Scientist: The surface this nanobody covers, on a toxin from Caulobacter, combines helices with nearby strands and loops.

The target sequence is MSHYELTPLARFDMREIWTYTVRQWGRRVADGYIRDLSTTLEKIAREPYVGVAAEWIEEDCRKYVFRSHVIFYTPMKEGVVVARILHQQMDAPSRLG

The starting binder is QVQLQESGGGSVQAGGSLTLSCAASGYTFNLVAMGWFRQAPGKENEGVAAISLAYGFTTYADSVKGRFTISRDNAKDTVYLRMNSLKPEDTAIYYCASSRRPSFGFEDYDYWGQGTQVTVSS

Modelled complex:
Amino acid sequence: MSHYELTPLARFDMREIWTYTVRQWGRRVADGYIRDLSTTLEKIAREPYVGVAAEWIEEDCRKYVFRSHVIFYTPMKEGVVVARILHQQMDAPSRLG
Amino acid sequence: QVQLQESGGGSVQAGGSLTLSCAASGYTFNLVAMGWFRQAPGKENEGVAAISLAYGFTTYADSVKGRFTISRDNAKDTVYLRMNSLKPEDTAIYYCASSRRPSFGFEDYDYWGQGTQVTVSS
């Protein structure tokens, strides 16, 4: 059975996404976005190699774009570990040096 | 490893303005917040202003609200502290700091700059 796990930072990222989206577009939009994001995380857990390699971040790290965000994750035996969920504006190679 | 470099410190008369900059470099993937802290002679280090990097949420010490503004430029991995209406009690070494903790505020900062002196004369 495949599943995803969130690191503490990924949980924090999801809370910040929800908070920001509530402030901009209200709770209904934010809840829907988080629901769709969670569905996407389940898809990634079933197909861990659907994202592209992001080895400049860490060796086994992959990334998958969902709307305005990039999901960074590492495959594991039966699913994935989600490391960060960052806005596309923050997905720049220069952040690694 | 993250390196932080402050700039923009100096001397100014009371009522004046200064803008501090802090550029982050190195492995910034796990950073969630940056902030400014200060230490006046004989006093404890205190938080001044902090900003979340993802969405720009800010918090300020009560003593600087309305006078100081923190901002960020994520494309340059840089935060700024615009300091207006400076008072002699603002005299301190100002430190930039960054956090990789899953929280936001003035606690649990992991990386620190070397500091830049701000001197406000009456």

Numbering is sequential along each chain, not by an antibody scheme. How does the binder sit?

Colleague: In CDR1, F29 rests against target I57, F72, R84 and L86. In CDR2, Y55 and F57 cover the helix carrying target E16 and Y20, while CDR3 reaches target P8 and F12. All structures and outcomes here are computed, so experiments might show something different.

Scientist: We compare each step with the best design so far. Does P102V, in the binder's CDR3, raise predicted binding?

Colleague: It doesn't; it lowers it. Proline lies against target P8 and F12, and its backbone hydrogen-bonds to target R15. Valine keeps only F12, perhaps because the proline ring helps shape the loop.

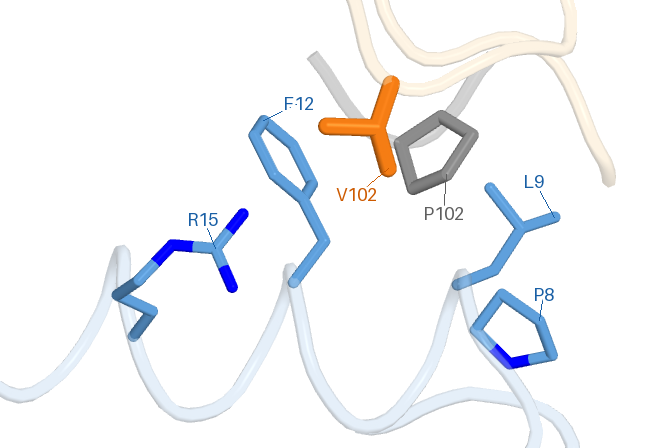
P102V near target P8, L9, F12 and R15, with the old side chain gray, the new one orange and target residues blue. The close-ups each come from a single predicted structure, whose polar contacts are dashed; the text follows the consensus of the predictions, so the two can differ.

Scientist: Suppose we introduce F57L in CDR2. What happens?

Colleague: Predicted binding decreases. Phenylalanine spreads across target E16, T19, Y20 and R23, whereas leucine merely grazes E16, Y20 and R23. A flat ring probably covers this helix better. Binder L31 gains a backbone hydrogen bond to target R84, but F29 loses target L86.

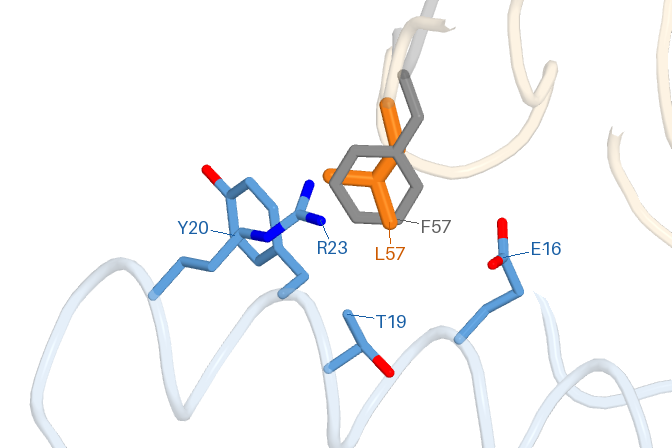
F57L beside target E16, T19, Y20 and R23.

Scientist: Choose a label for L53F in CDR2: beneficial, detrimental or neutral.

Colleague: Strongly detrimental in the prediction, with no reliable bound arrangement. Leucine only brushes target M90, so there is little contact to lose. The larger ring may crowd the loop or the interface.

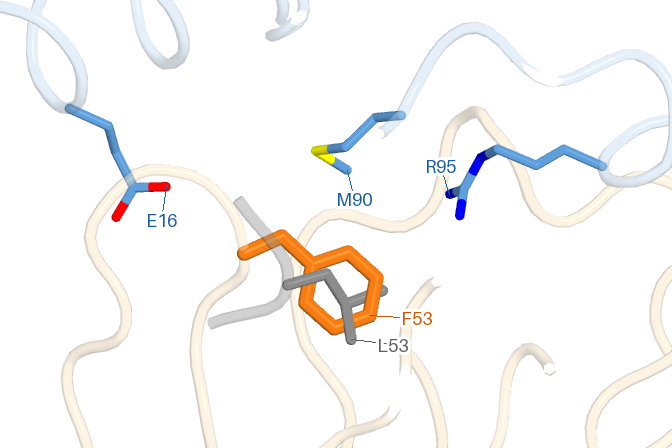
L53F overlaid on the earlier pose, with target E16, M90 and R95.

Scientist: Do T28H and V32E in CDR1, with A54F in CDR2, raise binding?

Colleague: They don't; predicted binding falls sharply, and the binder's placement becomes uncertain. Originally T28 hydrogen-bonds to target R95, V32 touches target F12, and A54 skims target E16 and M90. Charge beside a greasy ring or bulk in a small space could hurt, but no swap is isolated.

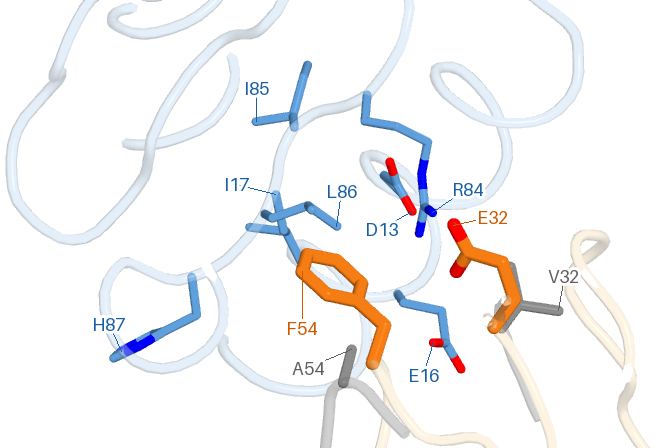
A54F and V32E overlaid on the earlier pose, near target E16, R84 and H87.

Scientist: What happens with Y27L in CDR1, plus L53T and Y55F in CDR2?

Colleague: Predicted binding drops steeply, again without a dependable pose. In the starting design, Y27 hydrogen-bonds to the backbone of target I57, and Y55 to target H69. Both tyrosine hydroxyls disappear while position 53 turns polar, so the cause is unresolved.

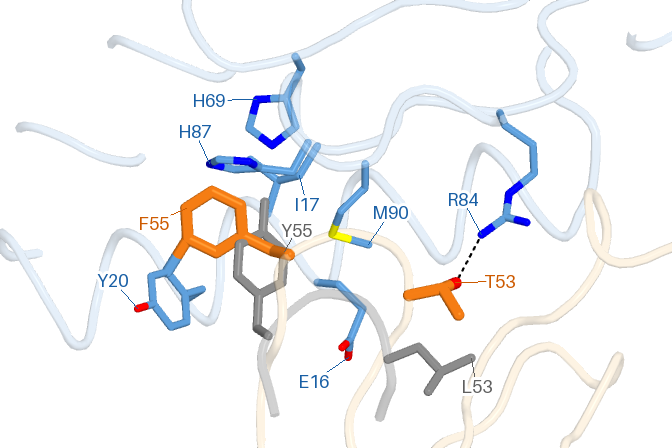
Y55F and L53T near target E16, Y20, H69 and M90.

Scientist: How would you label N30D, Y55V and P102V together?

Colleague: Severely detrimental, as modelled, with no trustworthy complex. Binder N30, next to target L9, becomes charged, and valine removes the Y55 ring from target E16, I17 and Y20. P102V already scores as a setback alone; the others' shares are unknown.

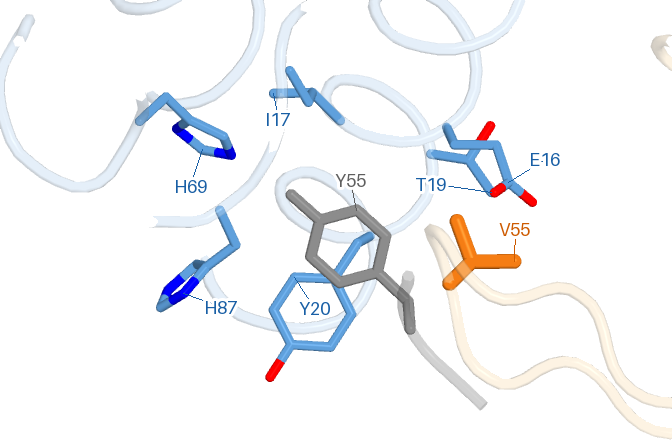
Y55V overlaid on the earlier pose, with target E16, I17, Y20 and H69.

Scientist: Does Y55F by itself raise predicted binding?

Colleague: No, it lowers it drastically, leaving the pose unsettled. Phenylalanine keeps the ring and lacks only the hydroxyl, which suggests that the hydrogen bond to target H69 anchors CDR2. That loss could also account for the previous two steps.

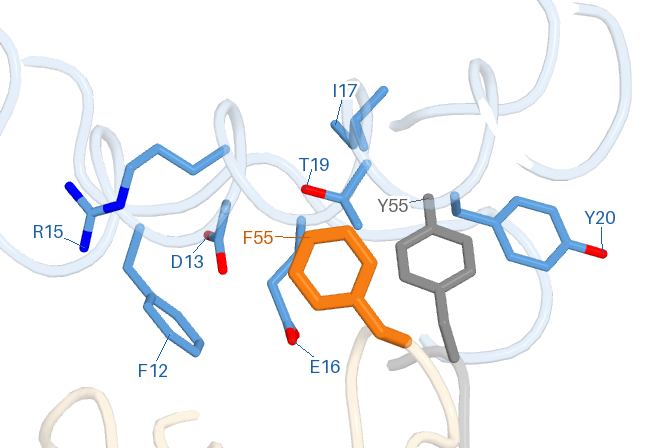
Y55F overlaid on the earlier pose, near target E16, I17 and Y20.

Scientist: Suppose we introduce S103T in CDR3.

Colleague: Binding is predicted to decrease. Serine and threonine both just graze target F12, so the added methyl offers no new contact. Binder F29 loses target L86, but the local contacts don't explain the decline.

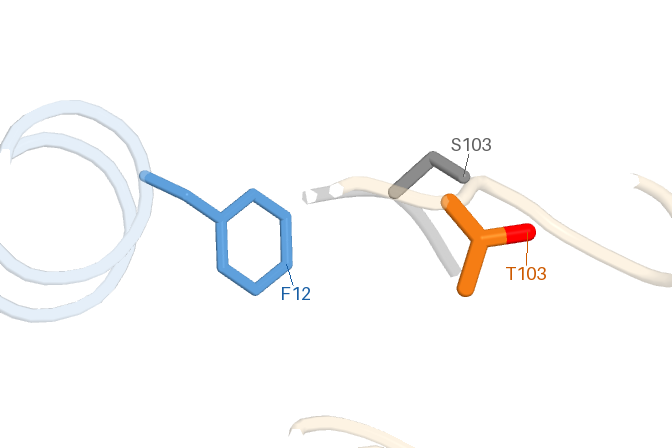
S103T beside target F12.

Scientist: Is P102D beneficial, detrimental or neutral?

Colleague: Detrimental, by prediction. Aspartate retains target P8 and the backbone hydrogen bond to target R15, but gives up target F12. Valine keeps the opposite part of the patch, so proline seems better at spanning all of it.

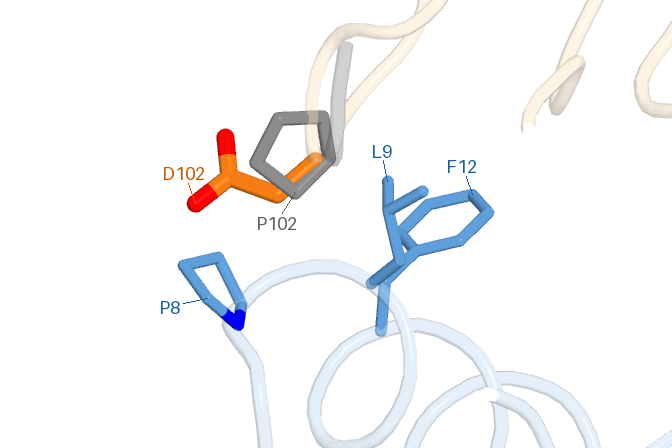
P102D with target P8, L9 and F12.

Scientist: Does T28L, in CDR1, raise predicted binding?

Colleague: It does, and it is carried forward. Threonine hydrogen-bonds to target R95 through both side chain and backbone, while leucine hardly reaches it. Elsewhere, binder A54 settles against target M90 and F29 loses target L86. A small repositioning may outweigh the lost bonds. Since L86 contact goes here too, its loss is a weak explanation for earlier declines.

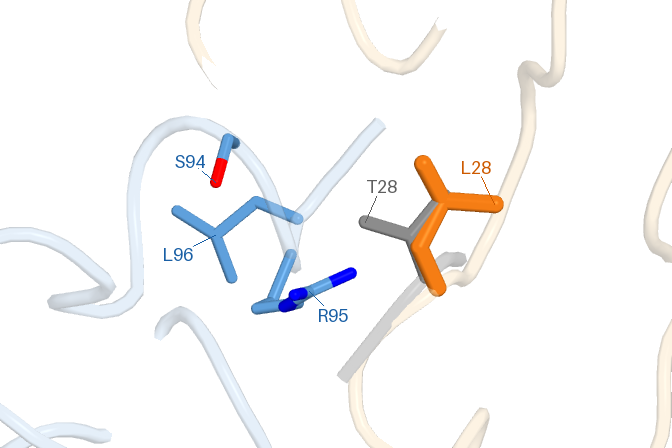
T28L near target S94, R95 and L96.

Scientist: What happens if we add R100S in CDR3?

Colleague: Predicted binding increases, so the best design so far now carries T28L and R100S. Either residue has only marginal contact with target L9, which leaves the gain unexplained. Removing a long, charged side chain might help the loop settle.

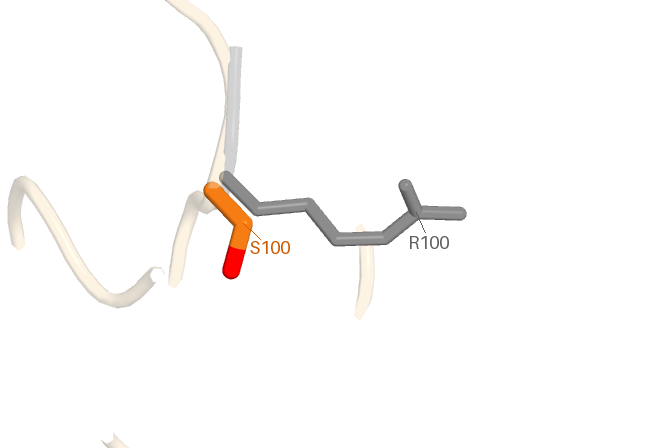
R100S, with no target residue close enough to draw.

Scientist: Which label fits its neighbour, R101K?

Colleague: Neutral in the prediction, so arginine stays. Both side chains are positive and flexible, and both only skim target L9. The interface probably has little way to tell them apart.

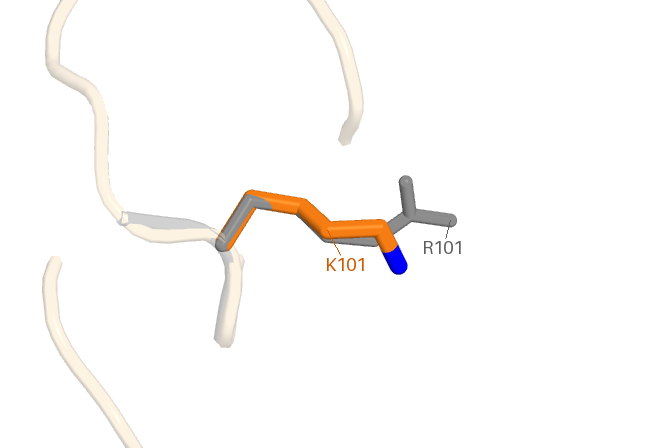
R101K, with no target residue near enough to show.

Scientist: Does N30V, in CDR1, raise binding?

Colleague: It doesn't; predicted binding goes down. Asparagine sits against target L9, whereas valine only brushes L9 and target R84. Binder F104 gains contact with target F12, evidently without compensating. Shape may matter more here than greasiness.

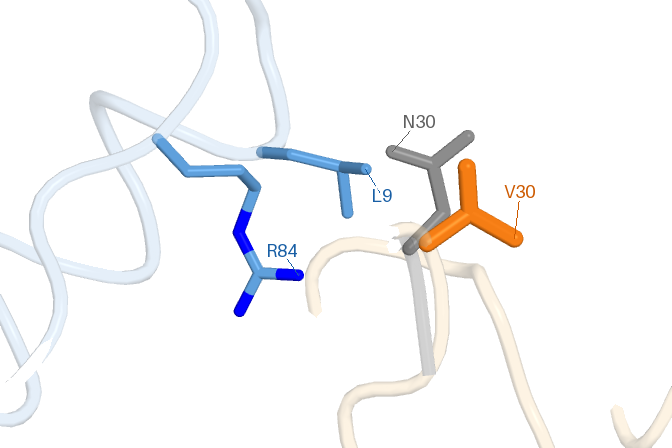
N30V with target L9 and R84.

Scientist: Suppose we combine Y27G in CDR1 with S52T and F57V in CDR2.

Colleague: Predicted binding stays about level, and none is kept. Glycine gives up the tyrosine's hydrogen bonds to target I57 and E58, and valine loosens the coverage of target E16 through R23. Threonine, though, hydrogen-bonds to E16, which serine scarcely reaches. Gains and losses may cancel.

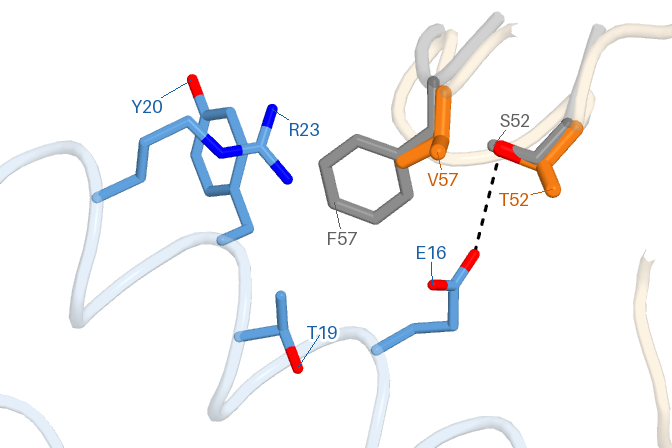
F57V and S52T beside target E16, T19, Y20 and R23.

Scientist: Choose a label for L31T and V32F in CDR1, together with S103T.

Colleague: Heavily detrimental in the model, which finds no convincing placement. Before the swaps, L31 lightly meets target R84 and R95, and V32 fits against target F12. Phenylalanine might overfill that spot, but S103T is unfavorable alone in an earlier design, and L31T could contribute too.

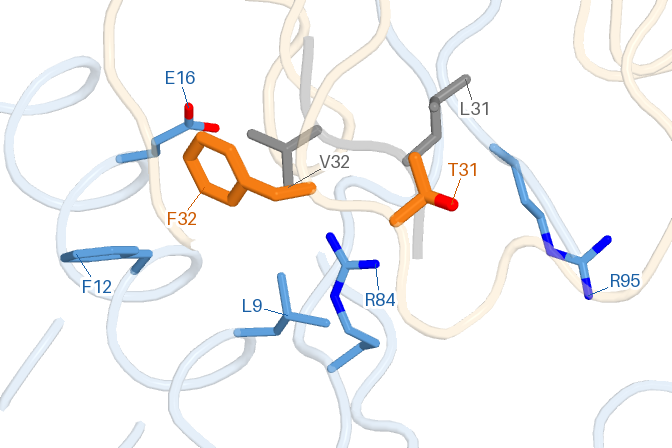
V32F and L31T near target L9, F12, R84 and R95.

Scientist: Does S103P raise predicted binding?

Colleague: No, it lowers it, although proline meets target F12 more fully than serine does. Binder L31 and S52 gain hydrogen bonds to target R95 and E16, and target L9 trades binder P102 for V32. The contacts don't account for the drop. Threonine and proline both restrict the backbone, so this position may need serine's freedom.

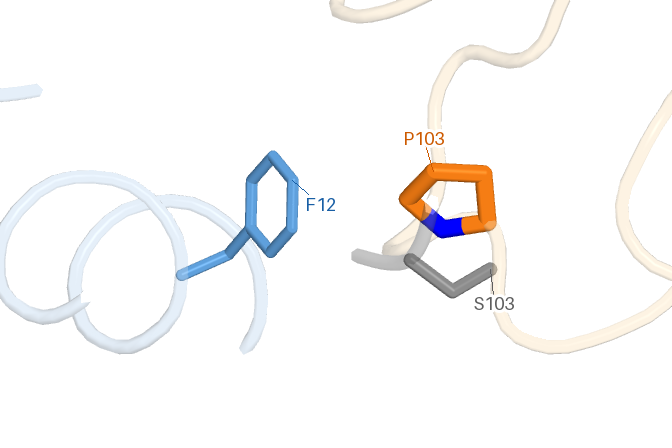
S103P next to target F12.

Scientist: What happens with S52R, A54S and F57Y, all in CDR2?

Colleague: Predicted binding increases, and all three join the best design so far. Arginine forms a salt bridge with target E16 and lies along target F12. Serine exchanges alanine's contact with target M90 for a hydrogen bond to target D91. Tyrosine narrows its contact to target R23. Meanwhile, binder Y55 gains target H87 and M90, and L28 gains target S94. Pairing with the acidic residues plausibly helps, but no single swap can take the credit.

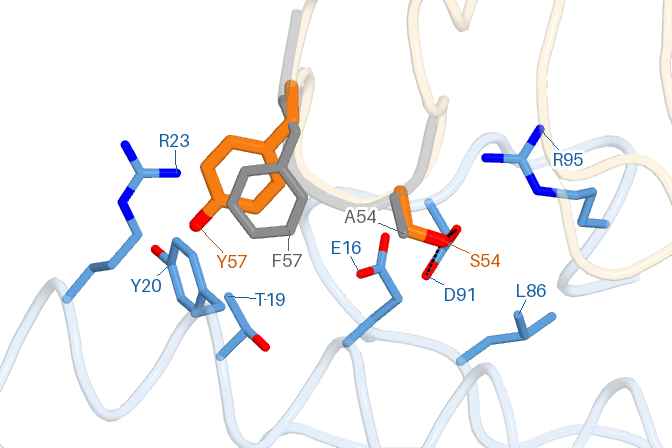
F57Y and A54S near target E16, Y20, R23 and D91.

Scientist: And the label for S100D in CDR3?

Colleague: Markedly detrimental, as predicted binding goes. Aspartate, like serine, only grazes target L9, yet more distant contacts vanish: binder L28 with target S94, R52 with target F12, and S54 with target D91. Serine outperforms both arginine and aspartate, suggesting that a small, uncharged residue supports the binding loops indirectly.

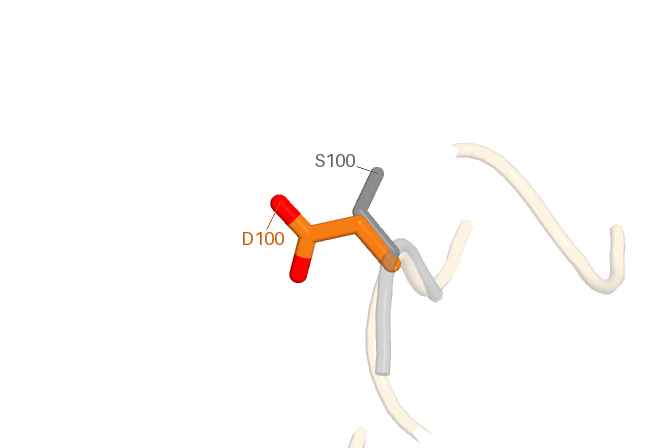
S100D, with no target residue close enough to appear.

Scientist: Do N30Q, Y55R and Y57A together raise binding?

Colleague: They don't; predicted binding falls a long way, with no credible pose. Binder N30 lengthens beside target L9, and position 57 loses the ring that meets target R23. Arginine replaces the tyrosine bonded to target H69. That is the likeliest culprit given Y55F, though it isn't isolated here.

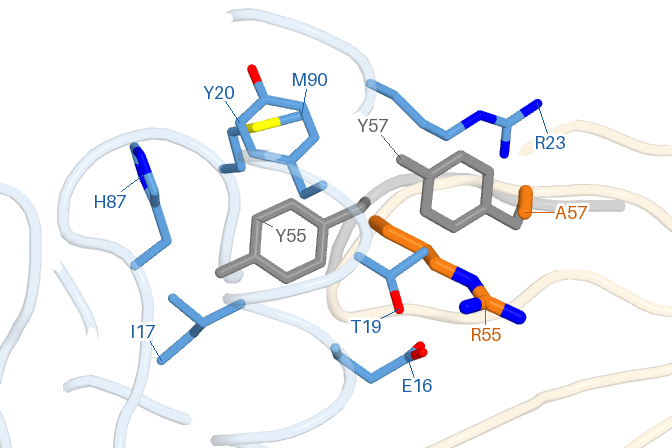
Y55R and Y57A overlaid on the earlier pose, near target E16, Y20, R23 and H87.

Scientist: Which design is best overall?

Colleague: The one carrying T28L, S52R, A54S, F57Y and R100S. It is predicted to bind far better than the start, with a confidently modelled interface.

Its sequence is QVQLQESGGGSVQAGGSLTLSCAASGYLFNLVAMGWFRQAPGKENEGVAAIRLSYGYTTYADSVKGRFTISRDNAKDTVYLRMNSLKPEDTAIYYCASSSRPSFGFEDYDYWGQGTQVTVSS

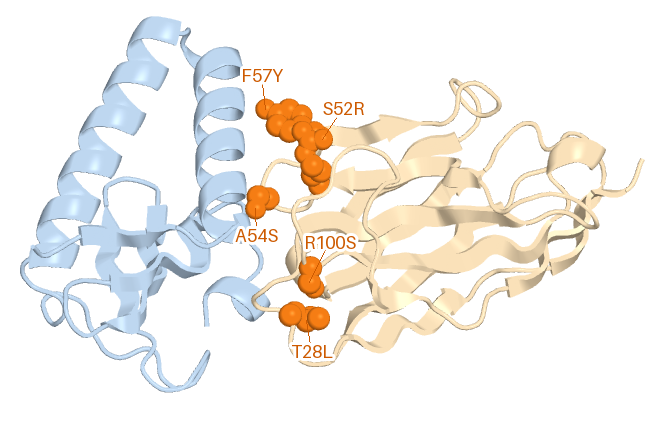
The final complex, with the target pale blue, the binder pale orange and side chains that differ from the start as orange spheres.

Scientist: So what does this target want from a binder?

Colleague: The predictions favor tyrosine at binder position 55 most clearly, with its ring against target E16, Y20, H87 and M90 and a hydrogen bond to H69. They also favor proline at 102, covering target P8, L9 and F12, and asparagine at 30 beside L9. In CDR2, R52 and S54 answer target E16 and D91, with an aromatic Y57 against R23, though those three are supported as a set.

Binder F29 fills the patch around target I57, F72, A83 and R84, and V32 and F104 meet target F12. Framework N74 and D77 hydrogen-bond to target M90 and S94. None of these is varied alone, so their importance is inferred from the structure.

Leucine is favored over threonine at 28, and serine suits 100 and 103. The predictions argue against removing the hydroxyl at 55, phenylalanine at 53, leucine at 57, charge at 100, and replacing the proline at 102 with valine or aspartate.